Client: A phenylalanine stands out on this helical site, with aliphatic side chains beside it and acidic ones beyond. The target is the serine-protein kinase RsbW from Actinomycetota: MTEETAAPSPGATDVRDAVTVRMPADSAYLSVLRTATAGLAARLDFTLDEIEDLRIGVDEACAMLLTQALPGTDLTTDFELTGDGMRISVSVLTADGRLPARDTFAWTVLSALAGEVDADAGPDDRVSIVLHKRRGVAETA

The starting nanobody is: QVQLVETGGGLVQPGGSLRLSCTASGFTVITKPMTWYRQAPGKQRELVAVIFRYNKEINYTDSVRGRFTISRDNTKNMVYLQMNSLKPEDTAVYYCNVLRGDSWGQGTQVTVSS

Predicted complex (target, then binder):
């Protein structure tokens, strides 16, 4: 008796480029992320203003996380280029998994730059900030 | 080369006013999110005000809201901080920068004392 597998998952053909940057959790390396963010956003036809805002938002998110990062560990940034924009996840290992406070001036600035912003705690006290910038899509009549 | 020069600090009585100026070179201030930071003795530098590109949005930290006003003059490529109703706790060195910029000027000292 033979058993057949399920049909292929829908949506697999829509995968866009994905880039991961792993670097020391140290502010000296943030210029690498600024450059990567700008280059990837340019491929997605973001406006120059959107590119600048997103680049600064990534930098701000990293700065927030570096205050909690365990010494001697890495900061990891995952860029996912999607059909409607770009998702950027910045993460560090922390001592206690405590999320950044959301009622701060810094969070207000980050949200103004990046659009959709969230924070999450994962396994092993990994804390992430996720930015999702969508390209402007005009509503048609 | 990005350069930022802060001026306009000084000694002032509580309740007084000062206007800080920031002259920028190496970039055009209207196209950037510009900020004022301050650093009080023994404290970390803190963001005080931000004005986003083309004046789209302006935000302040709670302790200065309603008393301080950030603005810019694009013909002179300058950024300003008008500080009114000054309090002793506003005593600090004030710096301007691009938001998340890594080039710093020497700052300008503001001292508010009775």
């Amino acid at each position: 008796m033979t058993e057949e597998t399920a049909a292929p998952s829908p949506g697999a053909t829509d995968v866009r480029d994905a880039v991961t940057v792993r670097m020391p959790a140290d502010s000296a390396y943030l210029s690498v992320l600024r450059t990567a963010t700008a280059g990837l956003a340019a491929r997605l036809d973001f406006t120059l203003d959107e590119i600048e805002d997103l680049r600064i938002g990534v930098d701000e998110a990293c700065a927030m996380l570096l205050t909690q990062a365990l010494p001697g560990t890495d900061l990891t940034t995952d860029f996912e280029l999607t059909g409607d924009g770009m998702r950027i996840s910045v993460s560090v290992l922390t001592a206690d998994g405590r999320l950044p406070a959301r009622d701060t001036f810094a969070w207000t600035v980050l949200s103004a730059l990046a659009g959709e912003v969230d924070a999450d705690a994962g396994p092993d006290d990994r804390v992430s900030i996720v930015l999702h910038k969508r390209r402007g899509v005009a509503e048609t009549a | 080369q990005v350069q930022l020069v802060e001026t306009g600090g000084g000694l002032v009585q509580p309740g007084g006013s000062l206007r800080l100026s920031c002259t920028a070179s190496g970039f055009t201030v209207i196209t950037k999110p510009m900020t004022w930071y301050r650093q009080a003795p023994g404290k970390q530098r803190e963001l005080v005000a931000v004005i986003f590109r083309y004046n789209k949005e302006i935000n302040y930290t709670d302790s200065v809201r309603g008393r301080f006003t950030i603005s810019r003059d694009n013909t002179k490529n300058m950024v300003y901080l008008q500080m009114n109703s000054l309090k002793p706790e506003d005593t600090a060195v004030y710096y301007c920068n691009v938001l998340r910029g890594d080039s710093w000027g020497q700052g300008t000292q503001v001292t508010v004392s009775s």

How do they meet?

Consultant: The structures and binding effects are all predictions, and may be mistaken. Numbering runs sequentially along each chain, not by an antibody scheme. That phenylalanine, target F105, lies against binder L47, V50, N59 and T61. Binder F52 and L99 cover the hydrophobic patch around target V109 and L113, and binder P33 rests on target I56. Binder K32, R53 and R100 form salt bridges with the acidic stretch from target D49 to E60.

Client: What does N59L do in the binder's CDR2?

Consultant: Predicted affinity increases. Leucine keeps the asparagine's contact with target F105 and also reaches T108 and V109, so a nonpolar side chain probably suits this greasy surface better than an amide. This design becomes the parent, the base for further substitutions.

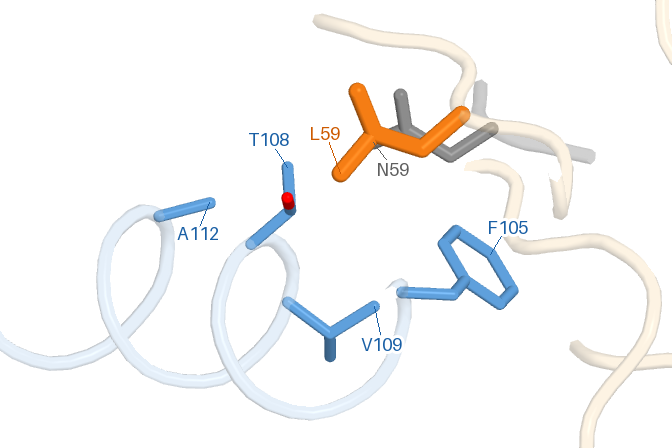
N59L beside target F105, T108 and V109, with the old side chain gray, the new one orange and target residues blue. Each close-up shows one of several predicted models, with close polar atoms joined by dashes; the text counts only contacts that most of the models share.

Client: And L99A, in CDR3?

Consultant: It is predicted to bind more weakly. Leucine lies against target I56, V109 and L113, whereas the alanine variant has no reliable placement. A methyl group is presumably too small to fill that space, and L99 stays.

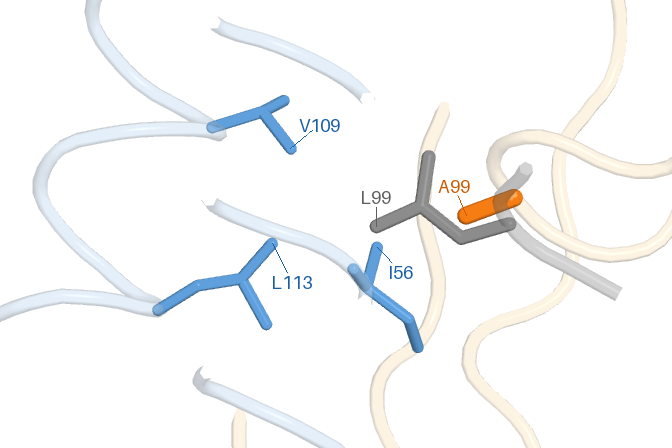
L99A with target I56, V109 and L113.

Client: What about P33F in CDR1 together with K56Y in CDR2?

Consultant: Predicted affinity decreases, and neither is kept. In the parent, binder P33 rests on target I56 and binder K56 only grazes target D53. The variant's position is uncertain, so contacts cannot explain the result or single out either ring.

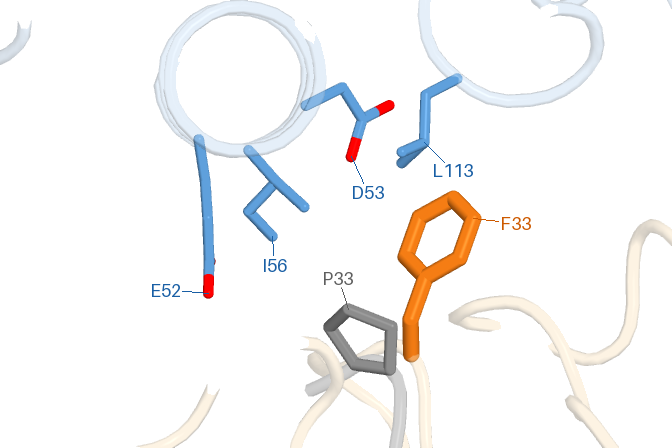
P33F with target E52, D53, I56 and L113.

Client: Suppose P33L is paired with Y54D in CDR2?

Consultant: That pair is predicted to bind more weakly and is dropped. Leucine gives up proline's contact with target I56 and only brushes D53 and L113, while binder L99 loses target V109. The aspartate lacks even tyrosine's faint contact with target D49. Repulsion from the acidic surface may contribute, but the two effects cannot be separated.

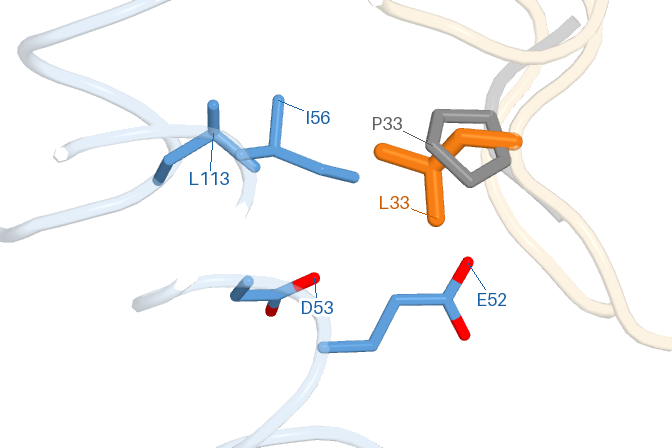
P33L with target E52, D53, I56 and L113.

Client: How do F52I and L59F fare together in CDR2?

Consultant: Predicted affinity decreases sharply, so the parent stands. Binder F52 normally covers target A112 and L113, and binder L59 covers target F105, T108 and V109. With both changed, no dependable arrangement emerges. Isoleucine may leave a gap, or phenylalanine may crowd its neighbors.

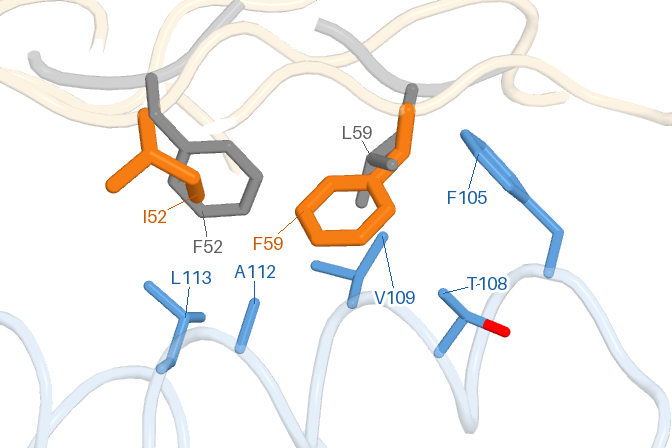
F52I and L59F with target F105, T108, V109, A112 and L113.

Client: What if R53Y in CDR2 comes with R100F in CDR3?

Consultant: The design is predicted to bind more weakly. Y53 hydrogen-bonds to the backbone of target D49 and lies against D49 and E52, but arginine's salt bridges to D49, E52 and D53 are gone. F100 keeps contact with target I56, D59 and E60 and adds A63, without the charge pairing. Binder K32 also loses its bridge to target E52, and binder F52 and L59 lose some packing. Removing so much electrostatic attraction at once plausibly outweighs the gains, and both arginines stay.

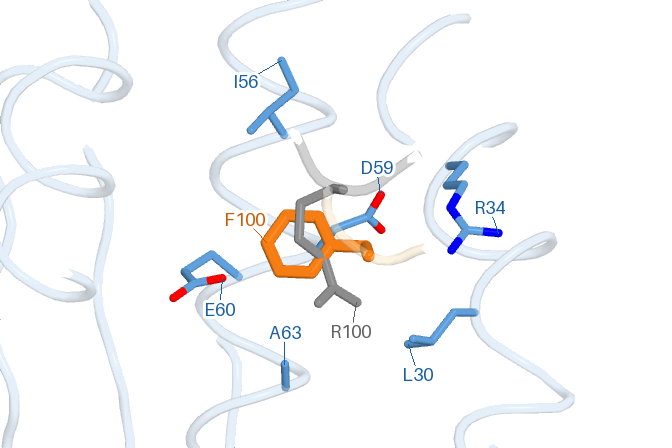
R100F with target I56, D59, E60 and A63.

Client: And R100W alone?

Consultant: This one is predicted to bind more tightly and becomes the parent. Tryptophan gives up the salt bridges to target D59 and E60, but still touches I56 and E60 and extends to V109, L110 and L113. Binder L47 gains target A106, although binder P33 and L99 lose target I56 and binder L59 loses target T108. Burying the broad indole against hydrophobic residues seems worth more than the charge pairs.

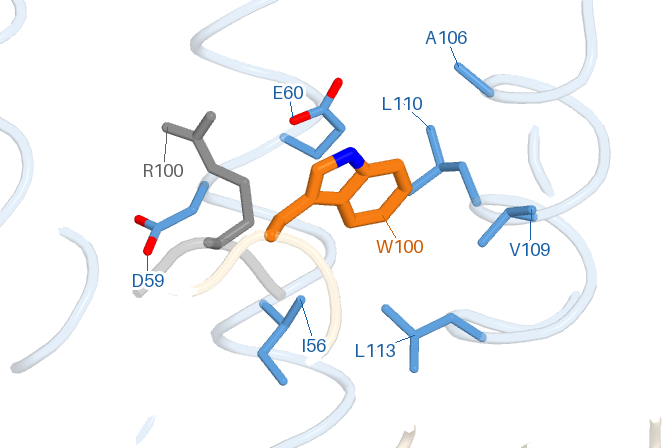
R100W with target I56, D59, E60, V109, L110 and L113.

Client: What happens with V50I in CDR2?

Consultant: Predicted affinity decreases steeply, and valine is retained. It sits against target F105 and V109, while the isoleucine variant cannot be placed with confidence. The chemistry hardly changes, which suggests there is no room for an extra carbon.

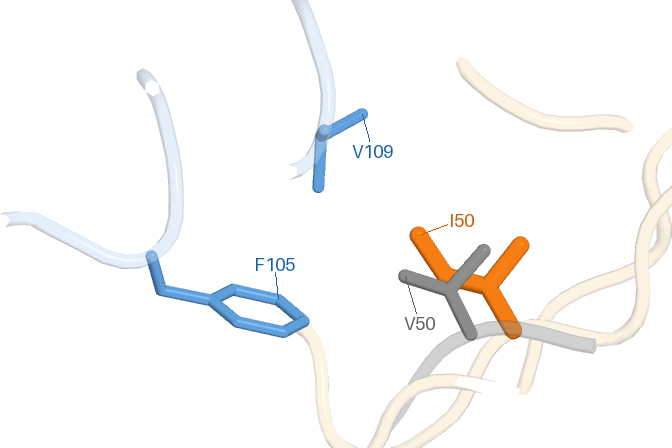
V50I with target F105 and V109.

Client: How about T31S with P33N, both in CDR1?

Consultant: Together they are predicted to bind more tightly, and both enter the parent. Proline by now only skims target D53 and L113, whereas asparagine hydrogen-bonds to D53. Binder T31 grazes target D49 and E52, and serine grazes just D49. The hydrogen bond is the likelier cause, though this step cannot establish that.

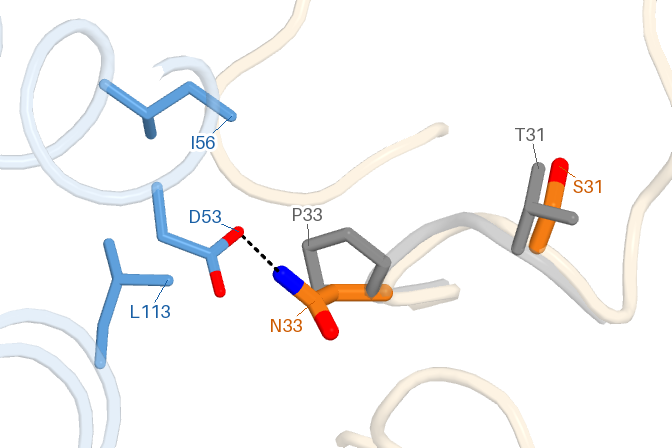
T31S and P33N, with target D53, I56 and L113.

Client: What does L99V do in CDR3?

Consultant: Predicted affinity is about the same, and leucine stays. Its firm contacts with target V109 and L113 give way to light ones with I56, V109 and L113. Valine may retain enough bulk where alanine does not, though the alanine variant also lacks the neighboring binder W100.

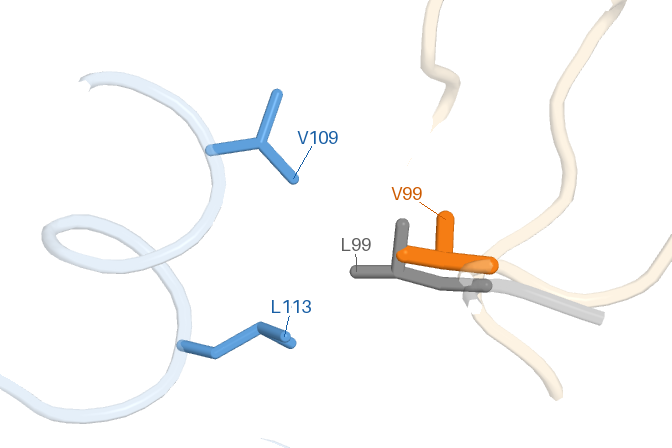
L99V with target V109 and L113.

Client: And N55D, in CDR2?

Consultant: Predicted binding is essentially unchanged, so it is not adopted. Neither side chain touches the target consistently, which probably explains why the added charge is tolerated. Binder L47 loses target A106 at no evident cost.

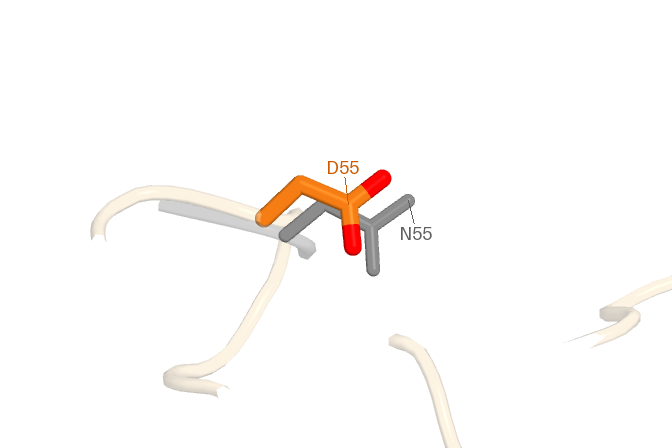
N55D, with no target residue near enough to draw.

Client: What about I30L in CDR1?

Consultant: Predicted affinity holds level, and the parent keeps isoleucine. Neither isomer makes lasting contact with the target, so their difference in shape has little to act on.

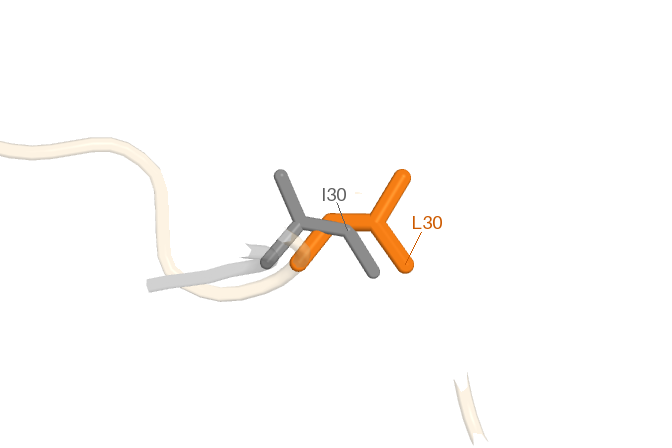
I30L, with no target residue within drawing range.

Client: What if W100R returns arginine to CDR3?

Consultant: It is predicted to bind far more weakly, so tryptophan remains. Arginine bridges to target E60 and lies against I56 and D59, but abandons A106, V109, L110 and L113 and comes near the like charge of target R34. Binder L59 and L99 regain target T108 and I56 respectively, while binder L47 loses target A106. This strengthens the inference that hydrophobic burial matters more here than a salt bridge.

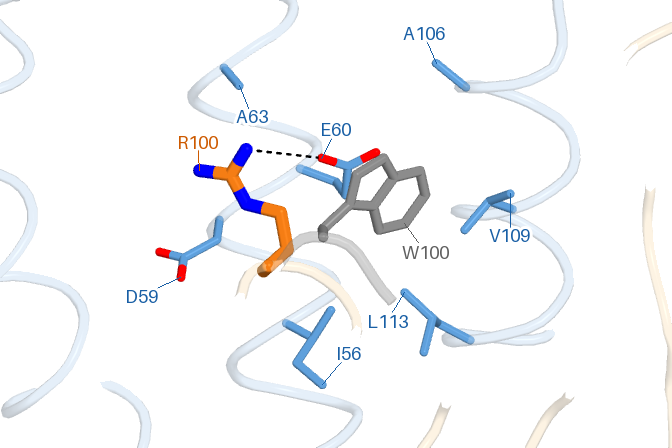
W100R with target I56, D59, E60, A106, V109 and L113.

Client: How does Y54K do alongside L59I in CDR2?

Consultant: Predicted affinity decreases, and both are set aside. Lysine turns tyrosine's glancing contact with target D49 into a salt bridge, and isoleucine touches target F105 and V109 just as leucine does. The contacts do not account for the loss, and either substitution could be responsible.

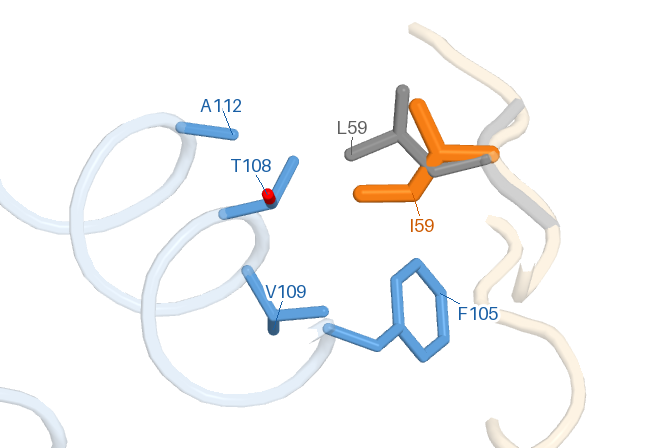
L59I with target F105, T108, V109 and A112.

Client: And N33P, putting proline back in CDR1?

Consultant: The variant is predicted to bind more weakly, so asparagine stays. The hydrogen bond to target D53 disappears, leaving only faint contact with D53 and L113. Because binder S31 is still present, this step isolates the benefit of N33, most likely from its amide donating to the carboxylate.

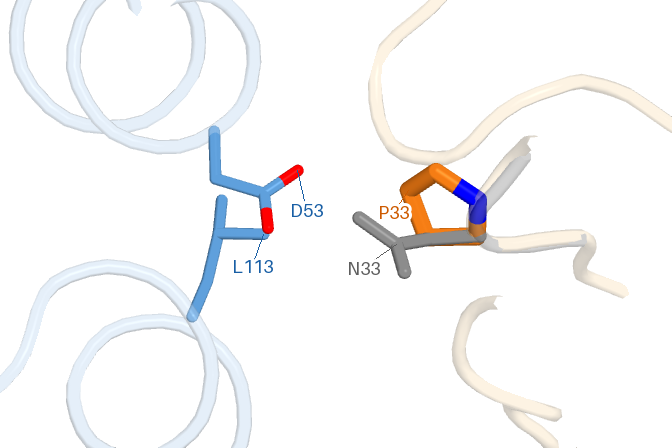
N33P with target D53 and L113.

Client: Which design comes out best overall?

Consultant: The one carrying T31S, P33N, N59L and R100W. It is predicted to bind far more tightly than the start, with a confidently modelled interface. Its sequence is: QVQLVETGGGLVQPGGSLRLSCTASGFTVISKNMTWYRQAPGKQRELVAVIFRYNKEILYTDSVRGRFTISRDNTKNMVYLQMNSLKPEDTAVYYCNVLWGDSWGQGTQVTVSS

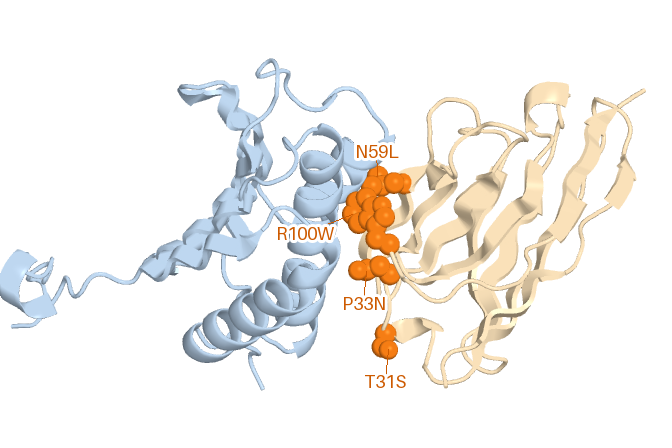
The final complex, with the target pale blue, the binder pale orange and side chains that differ from the start as orange spheres.

Client: So what does this target want from a binder?

Consultant: The predictions favor close hydrophobic cover of the helix from target F105 to L113. Binder W100 supplies a broad ring spanning that helix and target I56 and E60. Binder L47, V50, L59 and T61 surround target F105, with a compact valine preferred at 50 and leucine over asparagine at 59. Binder F52 covers target A112 and L113, while binder position 99 takes leucine or valine against target V109 and L113.

On the acidic side, they favor a hydrogen-bond donor, binder N33, facing target D53. Binder K32 pairs with target E52, and binder R53 with target D49 and D53, although neither is varied alone. Binder positions 30 and 55 appear to offer little.

In the binder, the predictions argue against isoleucine at 50, alanine at 99, proline at 33 and arginine at 100. Bulky hydrophobic residues at 33 and replacements for F52 or R53 also look unfavorable, but that evidence comes only from paired substitutions.